# Side-chain replacements in a nanobody directed at an ABM domain-containing protein

## The starting design

The starting design was a 126-residue nanobody (VHH), modelled with its three CDR loops against helices, strands and loops of an ABM domain-containing protein.

Target sequence: MYLVVFRNRKRADIDSAAYAADADRMDELARAQPGFLSFKSYVADDGEVIALSEWADEAAALAWRRVAEHAEVQAKGRRDYYESYTLFAGTPGRVHRFPSEPTDGAEPADRAEPC

Starting nanobody: EVQLVESGGGLVQAGDSLRLSCTASGRTSSILVTAWFRQAPGKEREFVSVILKGGSRTDYADSVRGRFSISADSAKNTVYLQMNSLKPEDTAVYYCAVAVFVVLPLLAQEKQYSHWGQGTQVTVSS

Predicted complex (target, then binder):
């Protein structure tokens, strides 16, 4: 699994309808990519957004980045939407899910309690 | 695309309560903020209340603060406006609106929001 976290703040002067249309298009493209697992955004009470995506592996995430970069050039205005951002990307050292998923070929390390 | 449907409007007496519902459908996972606006006859549309996704922040117009309460049921993709101690001056068409981004200074402004419902009529008689 490869995790991408996009922490950002939007500019005050962006066009709401244009951003919504661009965000919808990017969501469609991402969900269609091989190795896409999940995507969700969260907003803090101070307006900062965390966009979190999960990918099968780093290769899938990199392939998506190339698609996203081409779409951003085409959409021109998306790079101007953000006042600030930080992107975190990597393979998690540990993953623990609750409730646990059903298993037929379990990977014990992913189910062990941390020490 | 997101679609919004308001419900729960009606005719009531001064002092009564109503609860409006705004149910979202379509690409609802991208919604980060929901607000209520209202438009009385012959007046401009005005801000009523707002809630951020997750419920961590709410705000209200001064004219309704203490009487109205905004809440959400994320499992139902629904935002509620509980309106208590209704007054004739609360008579309006009430609209819900959503956006997929948040700019805190703009939360009370129409330009923050990209999708709007058709509105529901609330009439408060004396």
């Amino acid at each position: 699994m490869y995790l991408v976290v996009f922490r950002n703040r939007k500019r005050a002067d962006i066009d709401s309808a244009a951003y919504a249309a661009d965000a919808d298009r990017m969501d469609e493209l991402a969900r269609a990519q091989p190795g896409f697992l999940s995507f969700k955004s969260y907003v803090a009470d101070d307006g900062e957004v965390i966009a979190l995506s999960e990918w099968a592996d780093e290769a899938a995430a990199l392939a998506w980045r190339r698609v996203a970069e081409h779409a951003e050039v085409q959409a021109k205005g998306r790079r101007d939407y953000y006042e600030s951002y930080t992107l975190f990307a990597g393979t998690p050292g540990r993953v623990h899910r609750f409730p646990s998923e059903p298993t037929d070929g379990a990977e014990p390390a992913d189910r062990a309690e941390p020490c | 695309e997101v679609q919004l449907v308001e419900s729960g409007g009606g005719l009531v007496q001064a002092g009564d309560s109503l609860r409006l519902s705004c149910t979202a459908s379509g690409r609802t996972s991208s919604i980060l903020v929901t607000a209520w606006f209202r438009q009385a006859p012959g007046k401009e549309r005005e801000f009523v209340s707002v809630i951020l996704k997750g419920g961590s922040r709410t705000d209200y117009a001064d004219s309704v603060r203490g009487r109205f309460s905004i809440s959400a049921d994320s499992a139902k993709n629904t935002v509620y406006l509980q309106m208590n101690s209704l007054k004739p001056e609360d008579t309006a068409v009430y609209y819900c609106a959503v956006a997929v981004f948040v700019v805190l200074p703009l939360l009370a402004q129409e330009k923050q929001y990209s999708h709007w419902g058709q509105g529901t009529q609330v009439t408060v008689s004396s």

Residues are numbered sequentially along each chain, without an antibody numbering scheme. In CDR1, R27 formed a salt bridge with target D27, and L32 lay against target S41, V43 and V49. CDR2 followed the target from S41 to D45. CDR3 spread over the target's K10–A20 region and also reached V43, D46 and G47.

All structures, and every gain, loss or lack of change described here, were computational estimates rather than measurements. Each variant was built from, and compared with, the best design then available, called the template. Replacements always refer to nanobody residues.

## S56A

S56 in CDR2 only grazed target V43, A44 and D45. With S56A, predicted binding improved, and the variant became the template. Alanine settled against D45, while the nanobody's L52 lost contact with that residue. A compact side chain may have fitted more closely here, with no need for the serine hydroxyl.

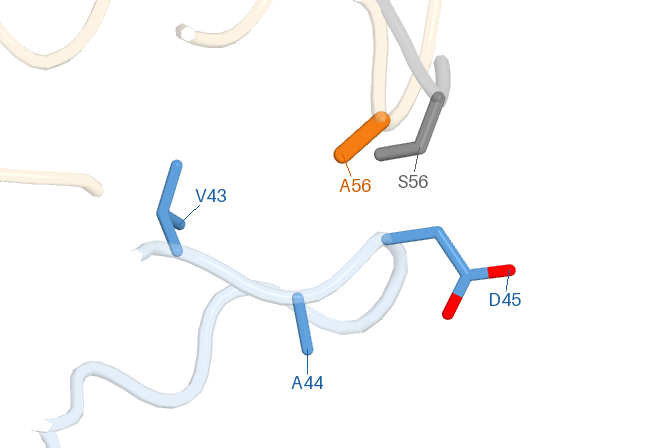
S56A beside target V43, A44 and D45, with the old side chain gray, the new one orange and target residues blue. Here and below, any dashes link polar atoms that lie close in one sampled model; a bond that most other predictions lack is treated as absent in the text.

## Q112E

Q112 in CDR3 made a backbone hydrogen bond to target S16. Under the Q112E variant, interaction with the target was predicted to be disfavoured. That bond disappeared, although the nanobody's S29 gained one to target R31. As glutamate has the same backbone, its charge may have shifted the loop away from a largely acidic target.

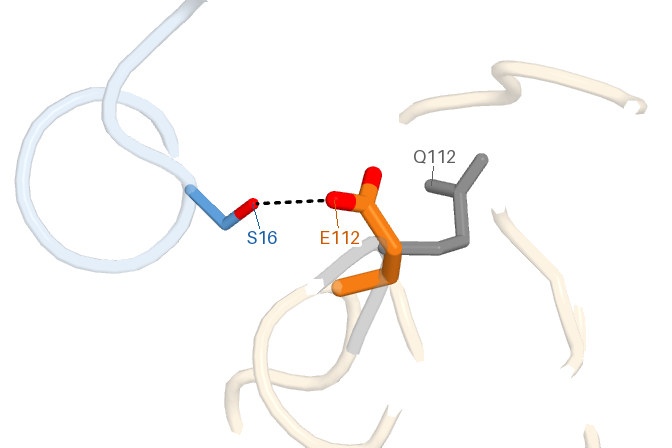
Q112E with target S16.

## A56P

A56 rested against target D45. Following A56P, computed affinity fell sharply relative to the template, and no reliable bound arrangement emerged. Proline restricts the backbone and removes its amide hydrogen, either of which could have distorted CDR2.

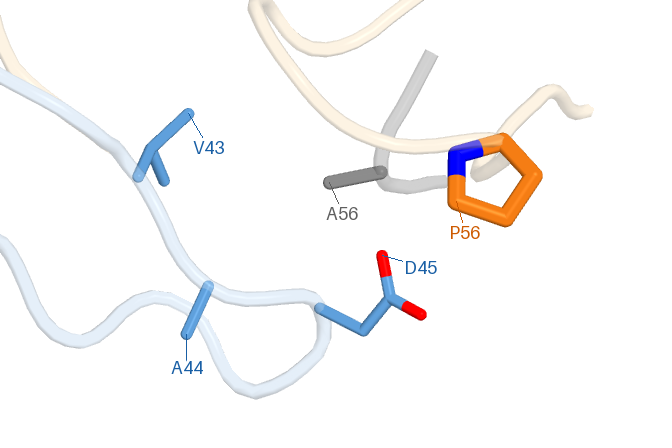
A56P with target V43, A44 and D45.

## L106G

L106 in CDR3 leaned on A12 in a target loop. With L106G, modelled binding came out weaker than for the template. Glycine made no lasting contact. Elsewhere, V102 reached target G47, but L104 left it, and R27 lost a salt bridge to target D24. Removing the side chain probably both uncovered A12 and loosened CDR3.

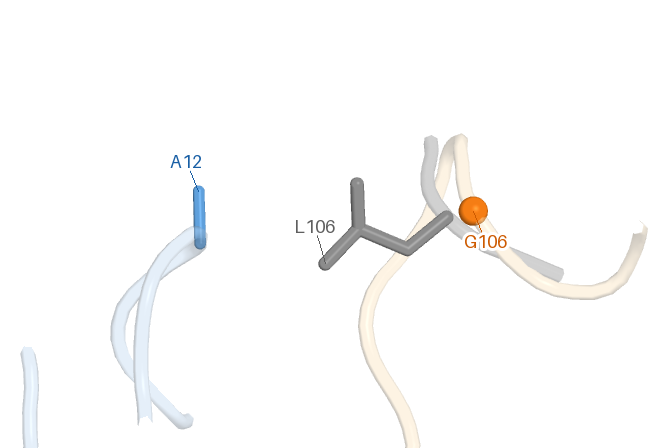
L106G with target A12.

## F101I+L106F

In CDR3, F101 sat among target K10, I14, S16 and Y19, and L106 covered A12. With F101I+L106F, predicted binding held steady, and the template was retained. Both new residues kept their predecessors' partners. This suggested that hydrophobic bulk mattered more than exact shape, although opposing effects could have cancelled.

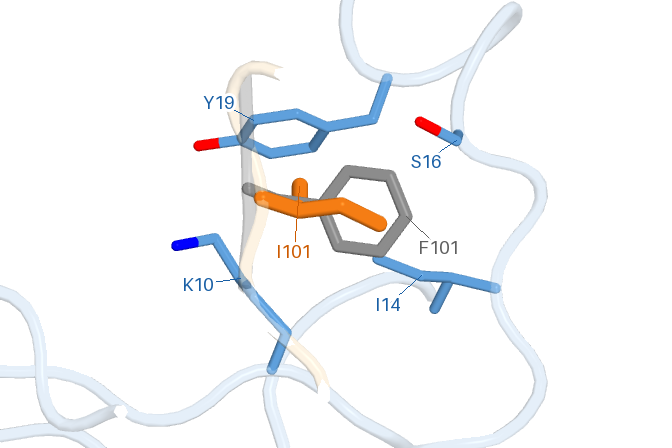
F101I with target K10, I14, S16 and Y19.

## S114K

S114, near the end of CDR3, lay against target S16. Under the S114K variant, the computed interaction was strongly disfavoured, and the nanobody could not be placed with confidence. A long, charged lysine may have found too little room beside the target helix.

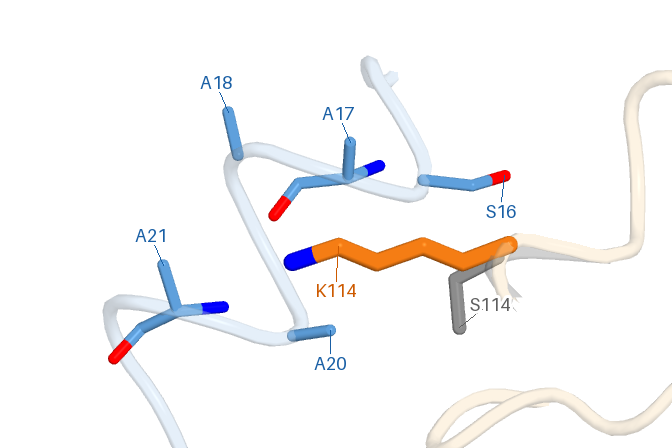
S114K laid onto the template's pose, with target S16, A17, A18, A20 and A21.

## S30L

S30 in CDR1 had no persistent partner on the target. Following S30L, predicted affinity increased greatly, and this variant became the template. Leucine nestled against A23, D24 and D27 of the target helix. The nanobody's R27 added close contacts with target D27 and E28, and V102 with G47. Even an acidic helix offers nonpolar carbon atoms, and leucine probably buried surface that serine could not reach.

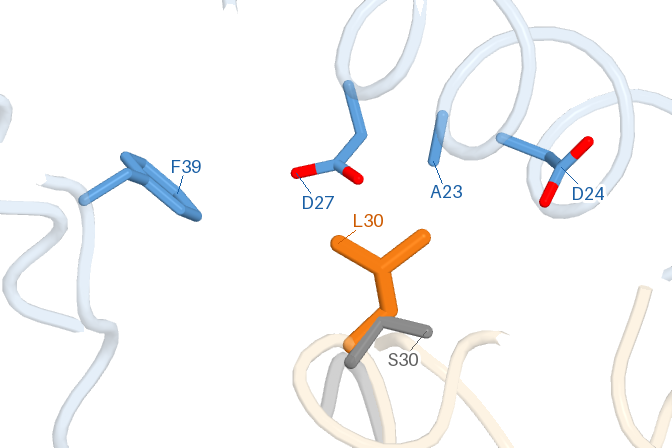
S30L with target A23, D24, D27 and F39.

## K53Y

K53 in CDR2 hydrogen-bonded to the backbone of target S41. With K53Y, predicted binding came out much weaker than for the template. Tyrosine merely brushed target K40 and V43. Although L32 gained contact with target S41, A56 parted from D45 and V102 from G47. The rigid ring apparently could not reproduce the bond made by a flexible, positively charged lysine.

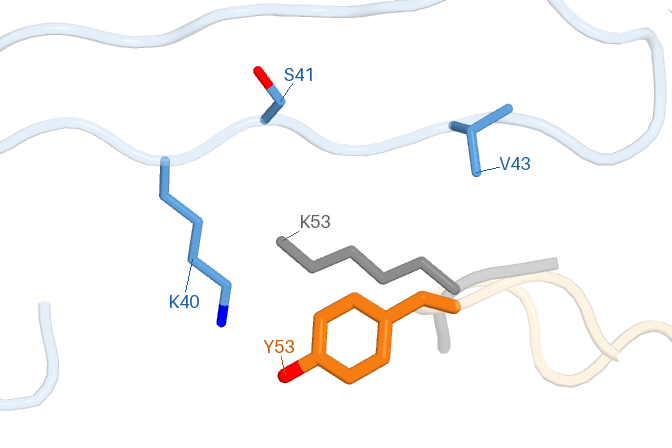
K53Y with target K40, S41 and V43.

## Q109S

Q109 in CDR3 made no sustained contact with the target. With Q109S, expected binding was essentially unchanged, and the template stayed. Serine was equally uninvolved, as would be expected of a position outside the interface.

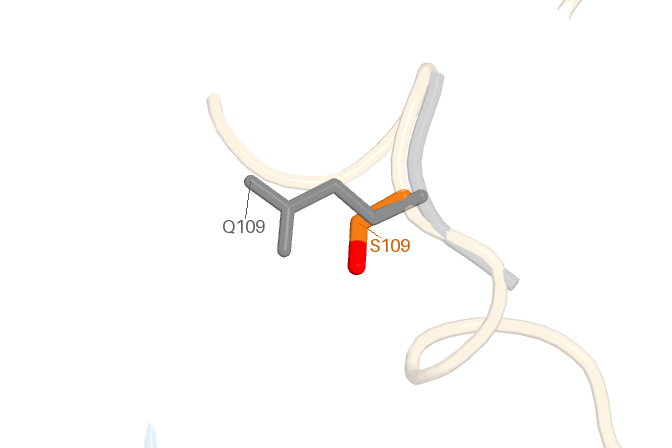
Q109S, with no target residue near enough to be drawn.

## R57T+L104Q

R57 in CDR2 lay along target D45 and hydrogen-bonded to its backbone, while L104 in CDR3 covered target D46 and G47. Under the R57T+L104Q variant, the modelled interaction was heavily disfavoured. Threonine still touched D45 but lacked the bond, and glutamine only skimmed D45–G47. L52 also shifted from target V43 to D45, which A56 no longer reached. Losing arginine's reach and charge, leucine's nonpolar surface, or both could have been responsible.

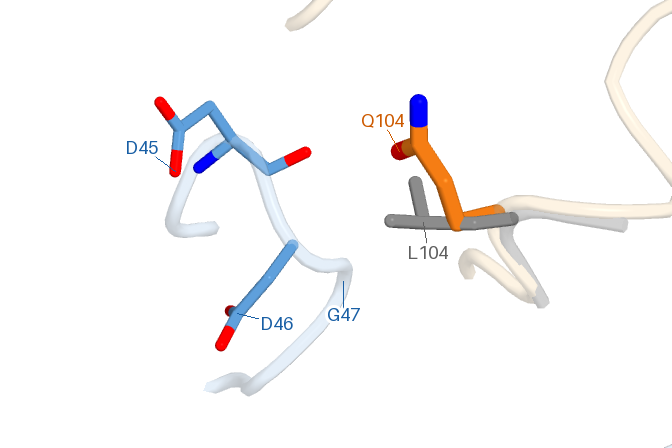
L104Q with target D45, D46 and G47.

## S29A+L30Y

In CDR1, S29 lightly touched target D27 and R31, and L30 sat against A23, D24 and D27. Following S29A+L30Y, computed affinity decreased steeply. Alanine remained peripheral, near target R31 and S41, and L32 gained contact with S41. Tyrosine hydrogen-bonded to D27 and met target F39, but gave up A23 and D24. Losing leucine's fit seemed the likelier cause, though neither replacement was tested alone.

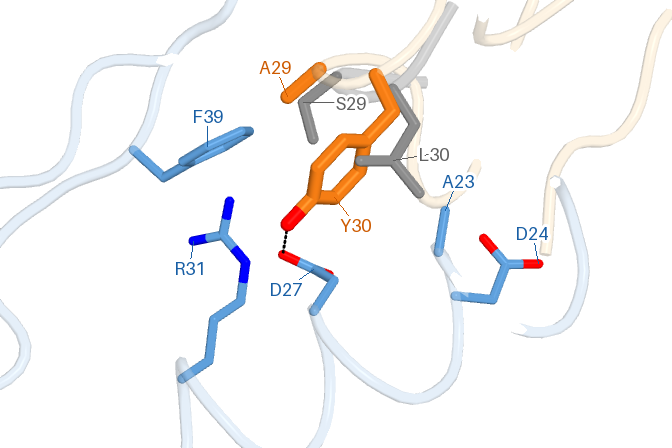
S29A+L30Y with target A23, D24, D27, R31 and F39.

## S29N+Q112L

S29 was at the fringe of target D27 and R31, and Q112 held its backbone hydrogen bond to S16. With S29N+Q112L, predicted binding came out stronger than for the template, and both replacements were carried forward. Asparagine hydrogen-bonded to D27, leucine preserved the backbone bond, and L32 gained contact with target V43. The new bond or an uncharged, more hydrophobic residue at 112 may have helped, but their contributions could not be separated.

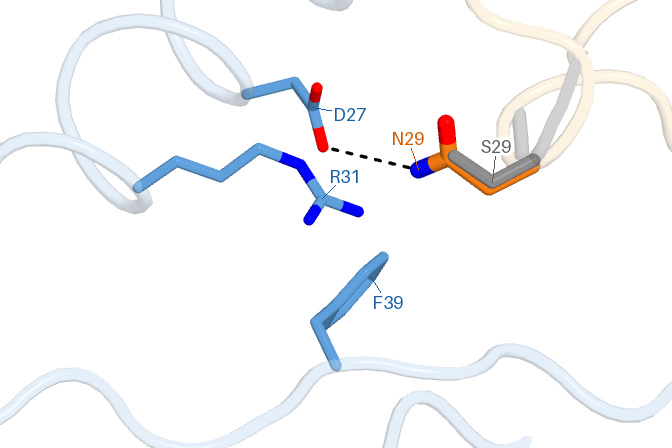
S29N with target D27, R31 and F39.

## A56T+L104M

A56 adjoined target D45, and L104 lay over D46 and G47. With A56T+L104M, computed binding stayed level, leaving the template in place. Threonine kept D45 and added a hydrogen bond to the backbone of target V43, without evident net benefit. Methionine kept leucine's partners, plausibly because it is similarly sized and nonpolar.

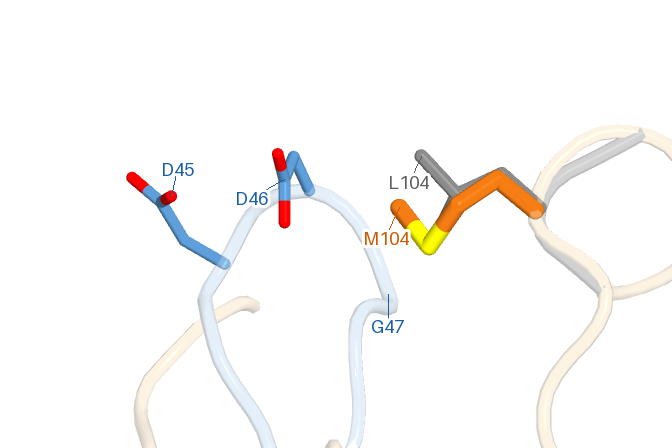
L104M with target D45, D46 and G47.

## V100Q

V100 in CDR3 abutted Y19 and A20 of the target helix. Under the V100Q variant, the interaction was predicted to be unaffected, and the replacement was not adopted. Glutamine touched the same residues, perhaps using its methylene groups in place of valine's nonpolar surface.

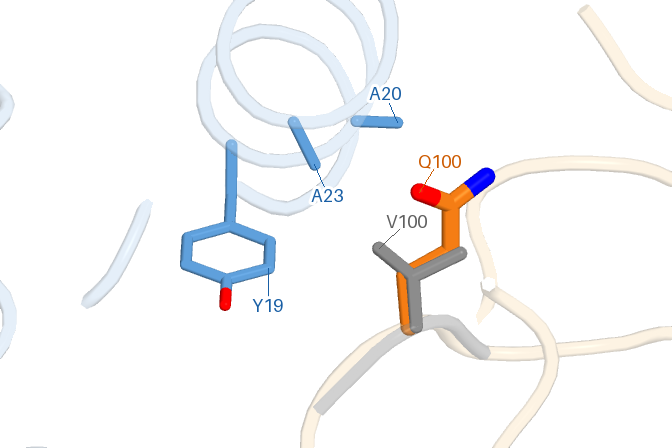
V100Q with target Y19, A20 and A23.

## L104F

L104 covered D46 and G47 in the target loop. Following L104F, predicted affinity decreased relative to the template. Phenylalanine extended its contact to target D45, but R57 lost its hydrogen bond to that residue's backbone. The ring may have crowded a site that accommodated leucine and methionine.

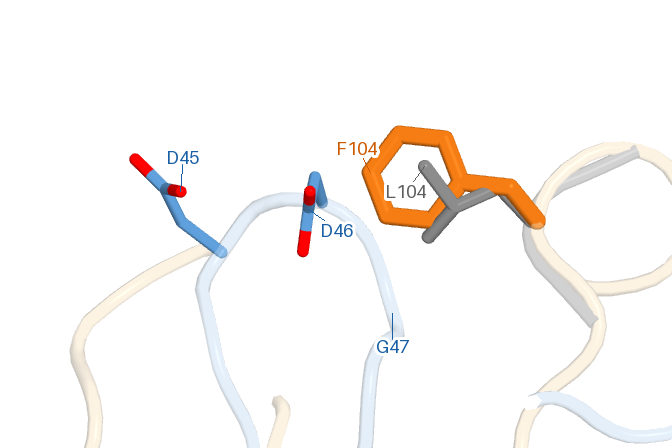
L104F with target D45, D46 and G47.

## N29S+A56V

N29 hydrogen-bonded to target D27, and A56 bordered D45. With N29S+A56V, modelled binding came out about equal to that of the template, which was kept. Valine stayed against D45, serine lost the bond to D27, and S114 slipped from target S16. Unless valine compensated, the asparagine bond contributed little, hinting that Q112L mattered in the earlier pair.

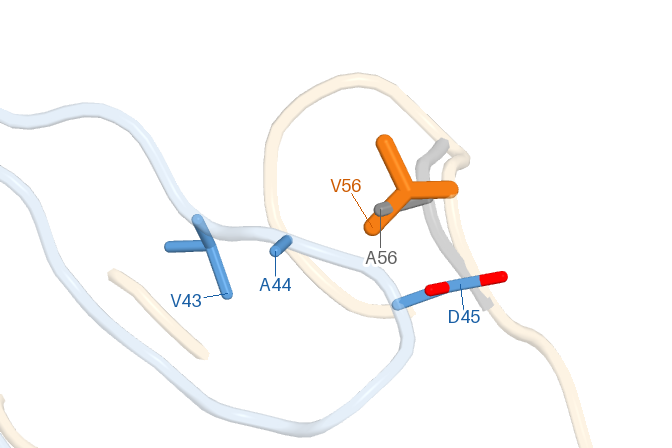
A56V with target V43, A44 and D45.

## The resulting design

The best design overall carried S29N+S30L+S56A+Q112L. Its interface was modelled with confidence, and its predicted binding was far stronger than that of the starting nanobody.

Final nanobody: EVQLVESGGGLVQAGDSLRLSCTASGRTNLILVTAWFRQAPGKEREFVSVILKGGARTDYADSVRGRFSISADSAKNTVYLQMNSLKPEDTAVYYCAVAVFVVLPLLAQEKLYSHWGQGTQVTVSS

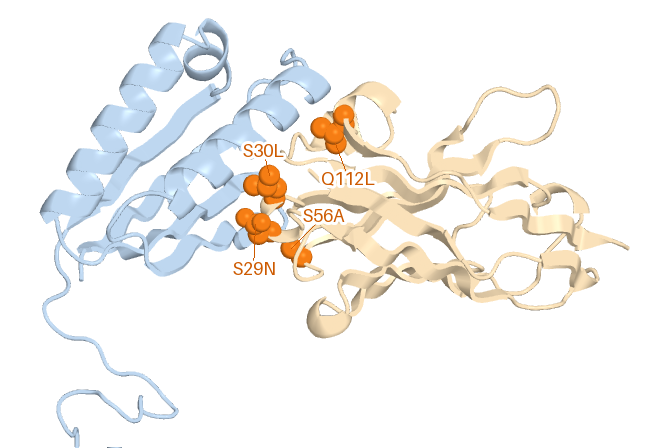
The whole final complex, with the target pale blue, the nanobody pale orange and side chains that differ from the start as orange spheres.

## What the target wants from a binder

Along the target's A23–E28 helical face, the predictions favoured leucine at nanobody position 30, the largest single gain, beside the salt bridges from R27. Along target S41–G47, they favoured keeping the hydrogen bonds from K53 and R57 to the target backbone. They also favoured a compact residue at 56, with alanine preferred to serine, and threonine or valine tolerated in paired variants. Position 104 suited a flexible nonpolar side chain such as leucine or methionine.

Over target K10–A20, the predictions favoured hydrophobic bulk at 101 and 106, an uncharged residue at 112 that preserved the backbone bond to S16, and the small serine at 114. Positions 100 and 109 accepted the alternatives tried.

The models argued against proline at 56, glycine at 106, glutamate at 112, lysine at 114, and aromatic rings at 53 and 104, as well as the pairs S29A+L30Y and R57T+L104Q. Overall, they rewarded close nonpolar fit that left existing hydrogen bonds intact more consistently than they rewarded new hydrogen bonds.